# Shaping a minibinder interface against PpsA

The target comes from Streptomyces phthiocerol/phenolphthiocerol synthesis polyketide synthase type I, PpsA: MTEATVTDTAADDTSATPGSVTSPQAIRSWLVDRVAYYLERTPADIDAGAELAEMGLDSVYALTLCGDVEDRFGLVVEPTMAWDHPTIDAITAHLAAELAR

The starting design is an 87-residue helical minibinder: SEEVVALIEKHLPALLILFGIFASLEDGNVEAYRRIREKYGDEDVARARREWRKFYRRFLEMPREEREEIRRRVIERAEEFIRRILQ

Predicted structure:
Amino acid sequence: MTEATVTDTAADDTSATPGSVTSPQAIRSWLVDRVAYYLERTPADIDAGAELAEMGLDSVYALTLCGDVEDRFGLVVEPTMAWDHPTIDAITAHLAAELAR
Amino acid sequence: SEEVVALIEKHLPALLILFGIFASLEDGNVEAYRRIREKYGDEDVARARREWRKFYRRFLEMPREEREEIRRRVIERAEEFIRRILQ
Repeated sequence: MTEATVTDTAADDTSATPGSVTSPQAIRSWLVDRVAYYLERTPADIDAGAELAEMGLDSVYALTLCGDVEDRFGLVVEPTMAWDHPTIDAITAHLAAELAR
Repeated sequence: SEEVVALIEKHLPALLILFGIFASLEDGNVEAYRRIREKYGDEDVARARREWRKFYRRFLEMPREEREEIRRRVIERAEEFIRRILQ
């Protein structure tokens, strides 16, 4: 195997890289997977720009998502997170900002 | 199952503050939200969050049919809680 393959992988880890768990892309993908799991949809069917309540995310799953986020990212989030940031894209931006502090 | 239902009933009084807050905001019920926050301060909310953290993974790990049953019961209890707060 060539050194280039290893270099490509290592380049993602050598800086405060957005390719890790805290990158906006990684946060968004993780949220898509979580919401897909709650709603029993495939990730491809989840529209990250759509309102979560319109997709069927109720208070029980909204608060469940808060717990999942806190455990995944080591943050404390308000129980109103999914109301305050009603789409996956909005939650992604919020979490990315919190993690950048 | 009866085991999960009993667990929910044990923790539910503390959890109703959280579920009531989100449900009132989701419904646009500003009056209910205001009355909940007048009665329950930040420490009450923090305690409810700690209670939810103790068992939300068990909720997620349940079979789908059990999760749906518990979800419906919690929402019904949250709506009842909101009605009582508004009285």

The site centres on a target helix running from S59 to D71, with hydrophobic V60, Y61 and L63 toward one end and acidic D68, E70 and D71 toward the other. The target's Y37, Y38, E40 and D58 form one flank, and its V77 to W83 stretch forms the other. The binder faces this surface with helices 1, 3 and 4.

All structures and binding outcomes here come from computation, not measurement. Each design applies its edits to the binder that is the best design so far.

## The central helix and its flanks

The first design makes the edit R67Q in helix 4, and the modelled interface improves. Arginine forms a salt bridge with target E40 and a hydrogen bond with target Y61, whereas glutamine keeps only the hydrogen bond. A neutral polar side chain therefore seems sufficient. Contacts also shift in helix 3, where binder W52 moves from target T64 toward V60 and binder Y56 gains target T64 and D68, so the benefit may be indirect. R67Q is carried forward.

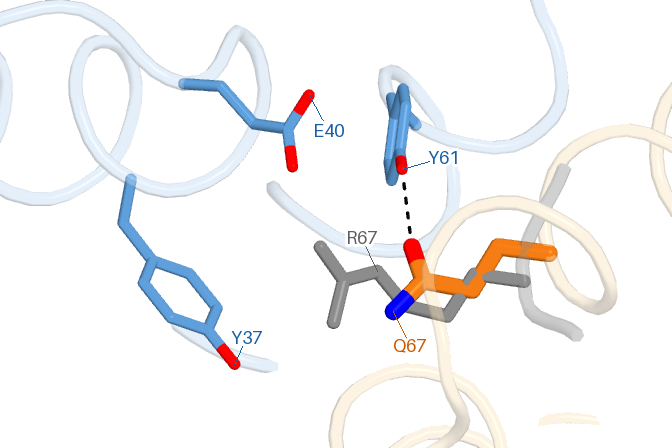
R67Q, with the old side chain in gray, the new one in orange, and target Y37, E40 and Y61 in blue. Each close-up shows one of several predicted models, with close polar atoms joined by dashes; a bond that most other predictions lack is treated as absent in the text.

Together, R64K and R71E in helix 4 are predicted to be strongly deleterious. Binder R64 pairs with target E40 and hydrogen bonds to target Y61 and the backbone of Y37 and Y38. Binder R71 pairs with target D58 while lying against V60 and Y61. The variant has no reliable placement on the target. Glutamate could repel D58, and lysine offers less hydrogen bonding than arginine, but their effects cannot be separated.

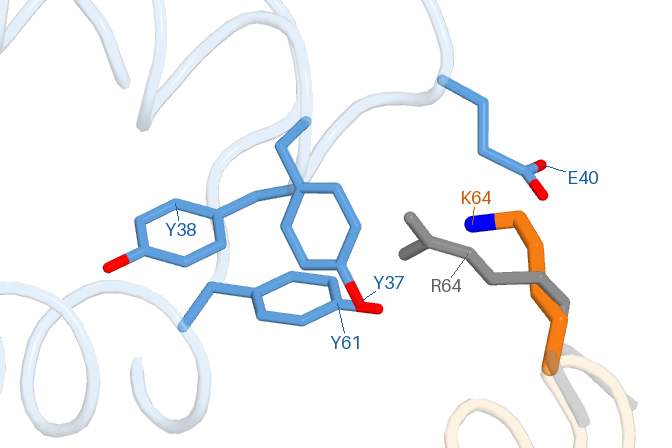
R64K, overlaid on the earlier pose, beside target Y37, Y38, E40 and Y61.

With W52Y in helix 3, the binder is predicted to bind far worse. Tryptophan covers target V60 and L63, and with tyrosine the binding arrangement becomes uncertain. The smaller, more polar ring probably covers this hydrophobic patch less well.

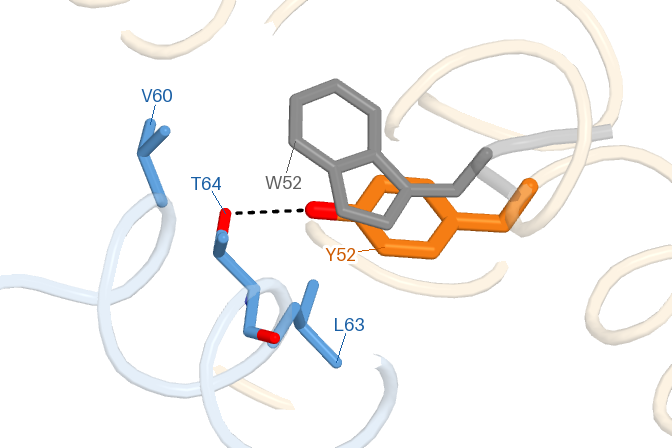
W52Y near target V60, L63 and T64.

The pair L18S and Q67N is predicted to be severely damaging. In helix 1, L18 rests against target L63 and P79, while binder Q67 hydrogen bonds to target Y61. No dependable complex emerges for this design. Serine offers little hydrophobic surface and asparagine has less reach than glutamine, so either edit could be responsible.

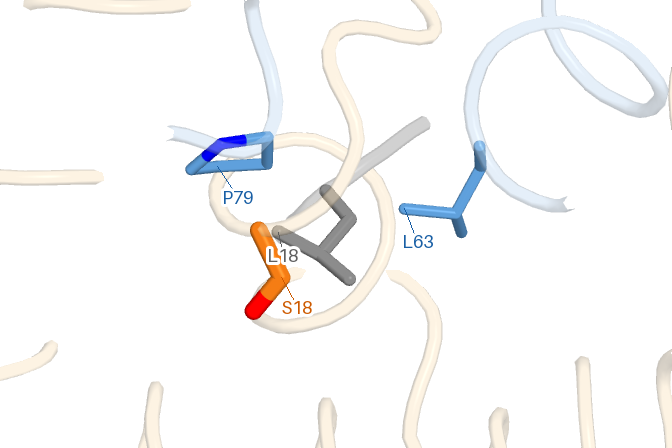
L18S, overlaid on the earlier pose, with target L63 and P79.

When L25Y in helix 1 is combined with R64F, the modelled interface deteriorates sharply. Binder L25 sits against target T80 and W83, where tyrosine may be too bulky. At binder position 64, phenylalanine can supply neither the charge nor the side-chain hydrogen bonds of arginine. Both explanations are tentative, since the variant cannot be positioned with confidence.

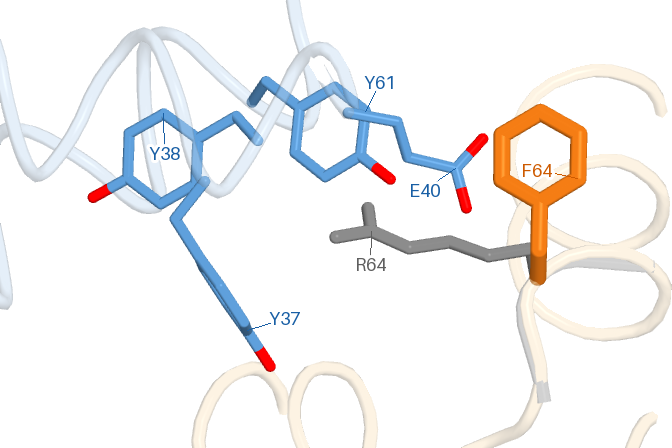
R64F, placed on the earlier pose, near target Y37, Y38, E40 and Y61.

On its own, R71M is predicted to be highly deleterious. Methionine is long and flexible like arginine, but cannot form the salt bridge with target D58. The design has no convincing bound arrangement, which suggests that a hydrophobic chain beside target V60 and Y61 is not enough.

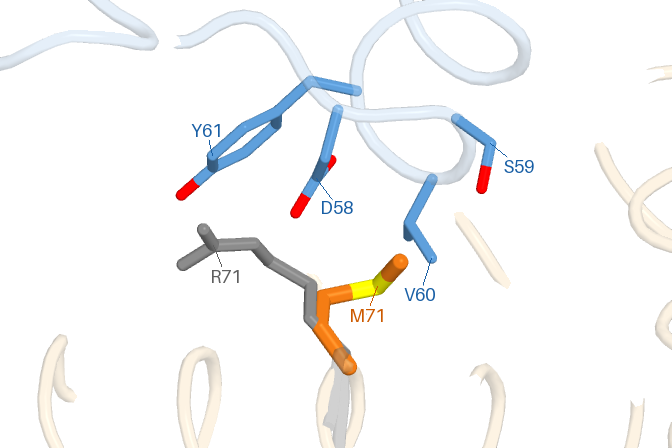
R71M, placed on the earlier pose, with target D58, S59, V60 and Y61.

The design carrying R71I is predicted to bind much worse. Isoleucine is short, branched and uncharged, and the binder's placement is again unresolved. Taken with methionine, this points to a need for arginine's charged tip near target D58.

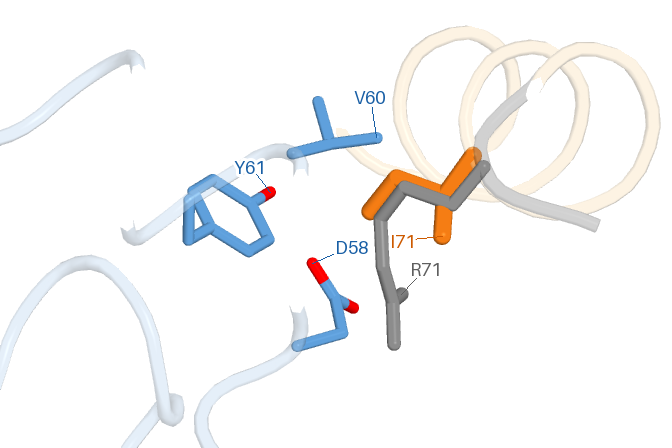
R71I beside target D58, V60 and Y61.

## Helix 1 against target S59 and W83

The edits F19N and F22Y come together, and the modelled interface improves greatly. Binder F19 lies against target V60 and L63, whereas asparagine hydrogen bonds to target S59. At binder position 22, tyrosine keeps the ring's contacts with target S59, T80 and W83, exchanges L63 and P79 for A62 and A82, and adds a hydrogen bond to the W83 backbone.

Elsewhere, binder R53 settles against target E70, and binder L60 loses target Y37 and Y38. The new hydrogen bonds plausibly seat helix 1 more precisely, though neither edit can be credited alone. Both join R67Q in the best design so far.

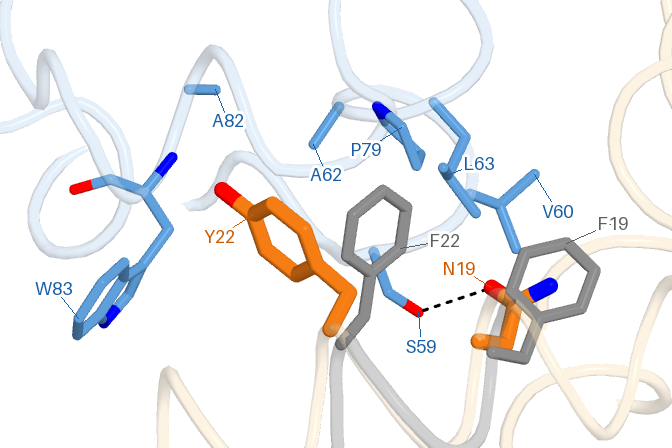
F19N and F22Y among target S59, V60, A62, L63, P79, A82 and W83.

## The arginines facing target E70, D71 and E40

Pairing R53K in helix 3 with R64V is predicted to be very damaging. Lysine preserves the salt bridges that R53 makes with target E70 and D71. Valine still touches target E40, but loses the salt bridge to it and the hydrogen bonds to target Y61 and the Y37 backbone. The contacts make R64V the likelier cause, although it is not tested alone.

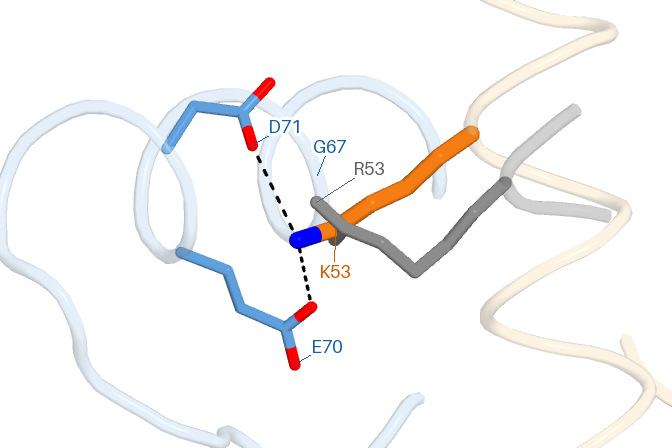
R53K facing target G67, E70 and D71.

With R49S and R53M, both in helix 3, the design is predicted to bind far worse. Serine retains R49's contact with target P79, but not its salt bridge to E70 or its hydrogen bond to the V77 backbone. Methionine lies along target C66, G67 and E70, without R53's salt bridges. Binder Y22 also loses target T80. This acidic patch appears to need positive charge opposite it.

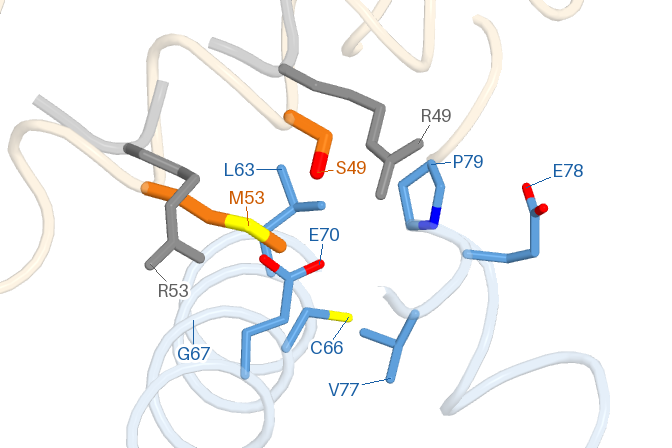
R49S and R53M near target C66, G67, E70, V77 and P79.

## Around target W83 and V60

The combination of Y22N and L25S is predicted to be strongly deleterious. Binder Y22 and L25 both nestle against target T80 and W83, and with small polar residues in their places no trustworthy pose is found. Lost hydrophobic cover around W83 is a reasonable explanation, with each edit's share unknown.

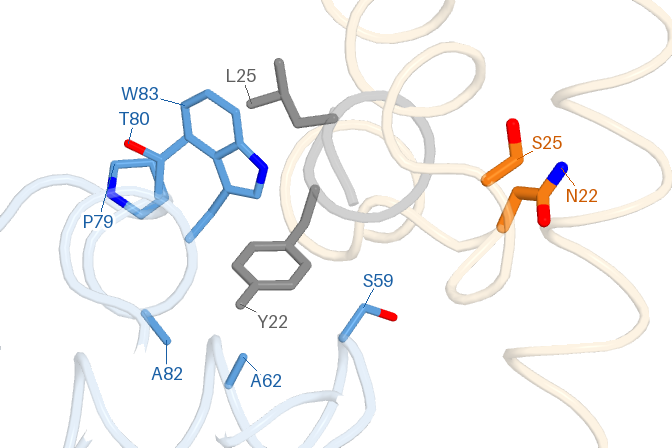
Y22N and L25S, overlaid on the earlier pose, with target S59, A62, T80, A82 and W83.

After E26N in helix 1 and F59V in helix 3, the modelled interface deteriorates markedly. Binder E26 leans on target A53 and W83, which asparagine only grazes. Binder F59 covers target V60 and Y61, whereas valine makes no lasting contact. Binder Y22, L60 and R64 also lose contacts with target T80, T64 and Y61, respectively. Shortening either side chain may loosen the wider fit.

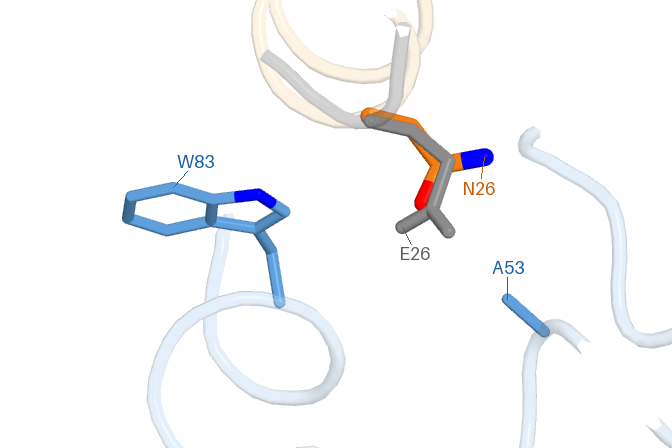
E26N beside target A53 and W83.

## Along the central helix, from target D58 to D71

A design with Y56L and R71G is predicted to bind much worse. In helix 3, Y56 lies over target T64, G67 and D68, hydrogen bonding to D71 and the G67 backbone. A leucine side chain cannot make those bonds, and the complex is too uncertain to read. Glycine removes the salt bridge to target D58, so the earlier results at binder position 71 suggest that it could explain the loss alone.

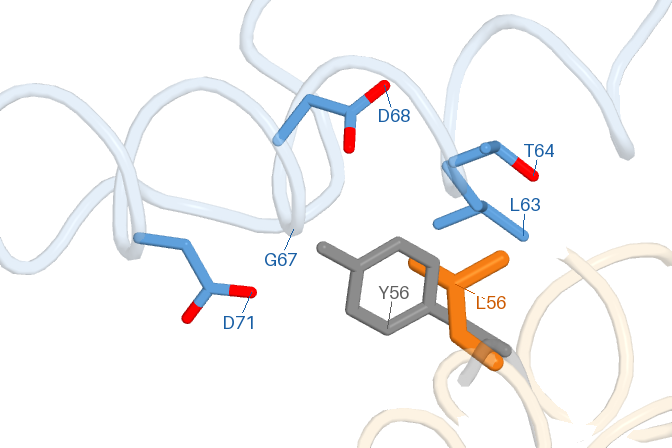
Y56L, placed on the earlier pose, near target T64, G67, D68 and D71.

Introducing R64D with R71W is predicted to be severely damaging. Both arginines pair with acids, target E40 and D58 respectively. Aspartate would put like charges together, and tryptophan would add bulk without charge. With no reliable pose for the variant, these remain inferences.

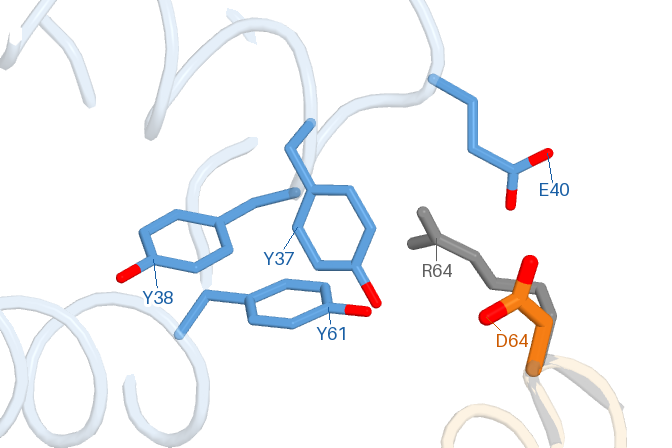
R64D, overlaid on the earlier pose, with target Y37, Y38, E40 and Y61.

The edits L18D and Y56E are jointly predicted to be highly deleterious. Aspartate replaces a leucine that meets hydrophobic target L63 and P79, while glutamate replaces a tyrosine beside acidic target D68 and D71. Either mismatch might explain why the binder finds no well-defined position.

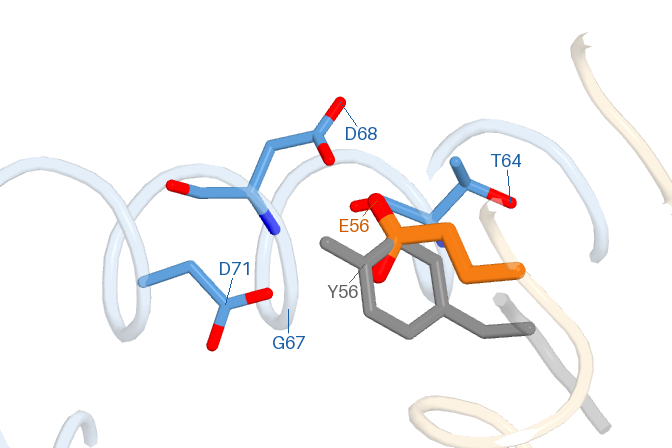
Y56E near target T64, G67, D68 and D71.

With the single edit Q67Y, the modelled interface deteriorates greatly. In the best design so far, Q67 hydrogen bonds to target Y37 and Y61, whereas tyrosine merely rests against Y61. Binder R64 also stops packing against target Y37, although binder F59 gains target T64. The position seems better served by glutamine's amide than by a bulky ring.

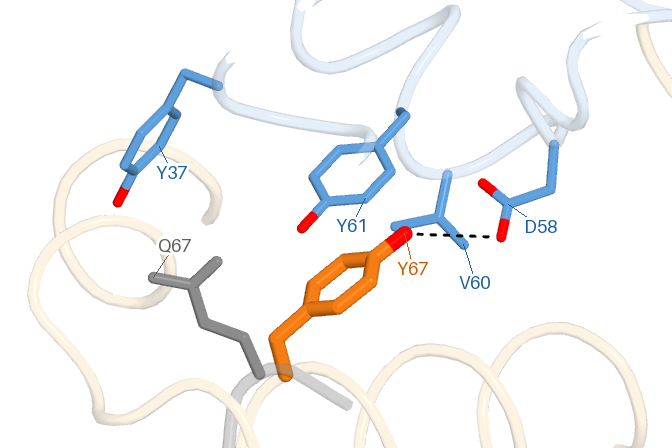
Q67Y among target Y37, D58, V60 and Y61.

Combining A23I in helix 1 with Y56Q is predicted to be beneficial. Alanine has no consistent target contact, while the larger isoleucine reaches target S59. Glutamine gives up tyrosine's hydrogen bonds to target G67 and D71, stays against T64, and bonds to D68 and the T64 backbone.

Binder R53 now meets target G67, binder I75 gains target V60, and binder R57 loses its salt bridge with target D71. The gain could come from added packing, rearranged hydrogen bonds or both. The two edits are kept.

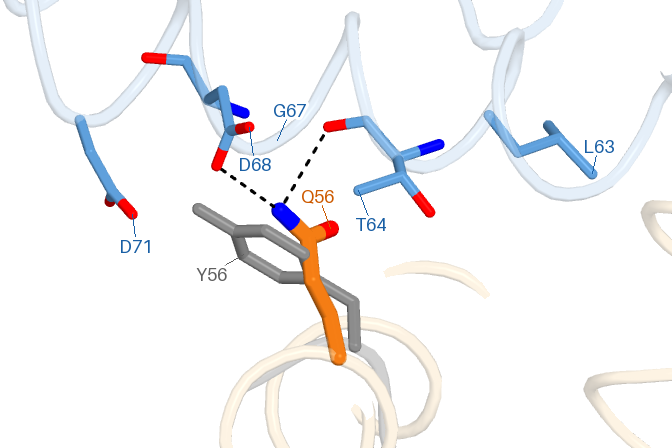
Y56Q beside target L63, T64, G67, D68 and D71.

## The whole interface

The best design overall carries F19N, F22Y, A23I, Y56Q and R67Q, and is predicted to bind far better than the start, with a confidently modelled interface.

Its sequence is: SEEVVALIEKHLPALLILNGIYISLEDGNVEAYRRIREKYGDEDVARARREWRKFQRRFLEMPREEQEEIRRRVIERAEEFIRRILQ

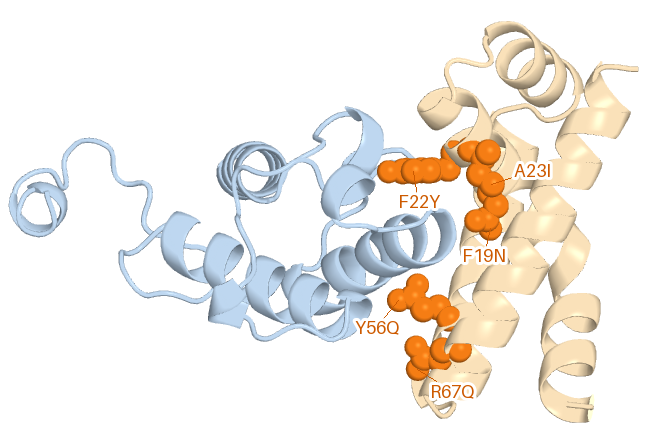
The final complex, with the target in pale blue, the binder in pale orange and the side chains that differ from the start as orange spheres.

The predictions favor a hydrophobic centre, with binder L18, W52 and F59 covering target V60, Y61, L63 and P79, and binder Y22 and L25 against target T80 and W83. Around it they favor positive charge: binder R49 and R53 at the target's E70 and D71 patch, R64 near target E40, and R71 at target D58. Neutral hydrogen bonding side chains suit binder positions 19, 56 and 67, facing target S59, D68 and Y61 respectively, while binder I23 adds packing at S59.

Single edits support W52, Q67 and R71 most directly, and the other preferences rest on paired edits. The predictions argue against shrinking the large hydrophobic side chains, stripping the charge from those arginines, placing acids opposite the target's acidic or hydrophobic patches, and putting a bulky ring at binder position 67.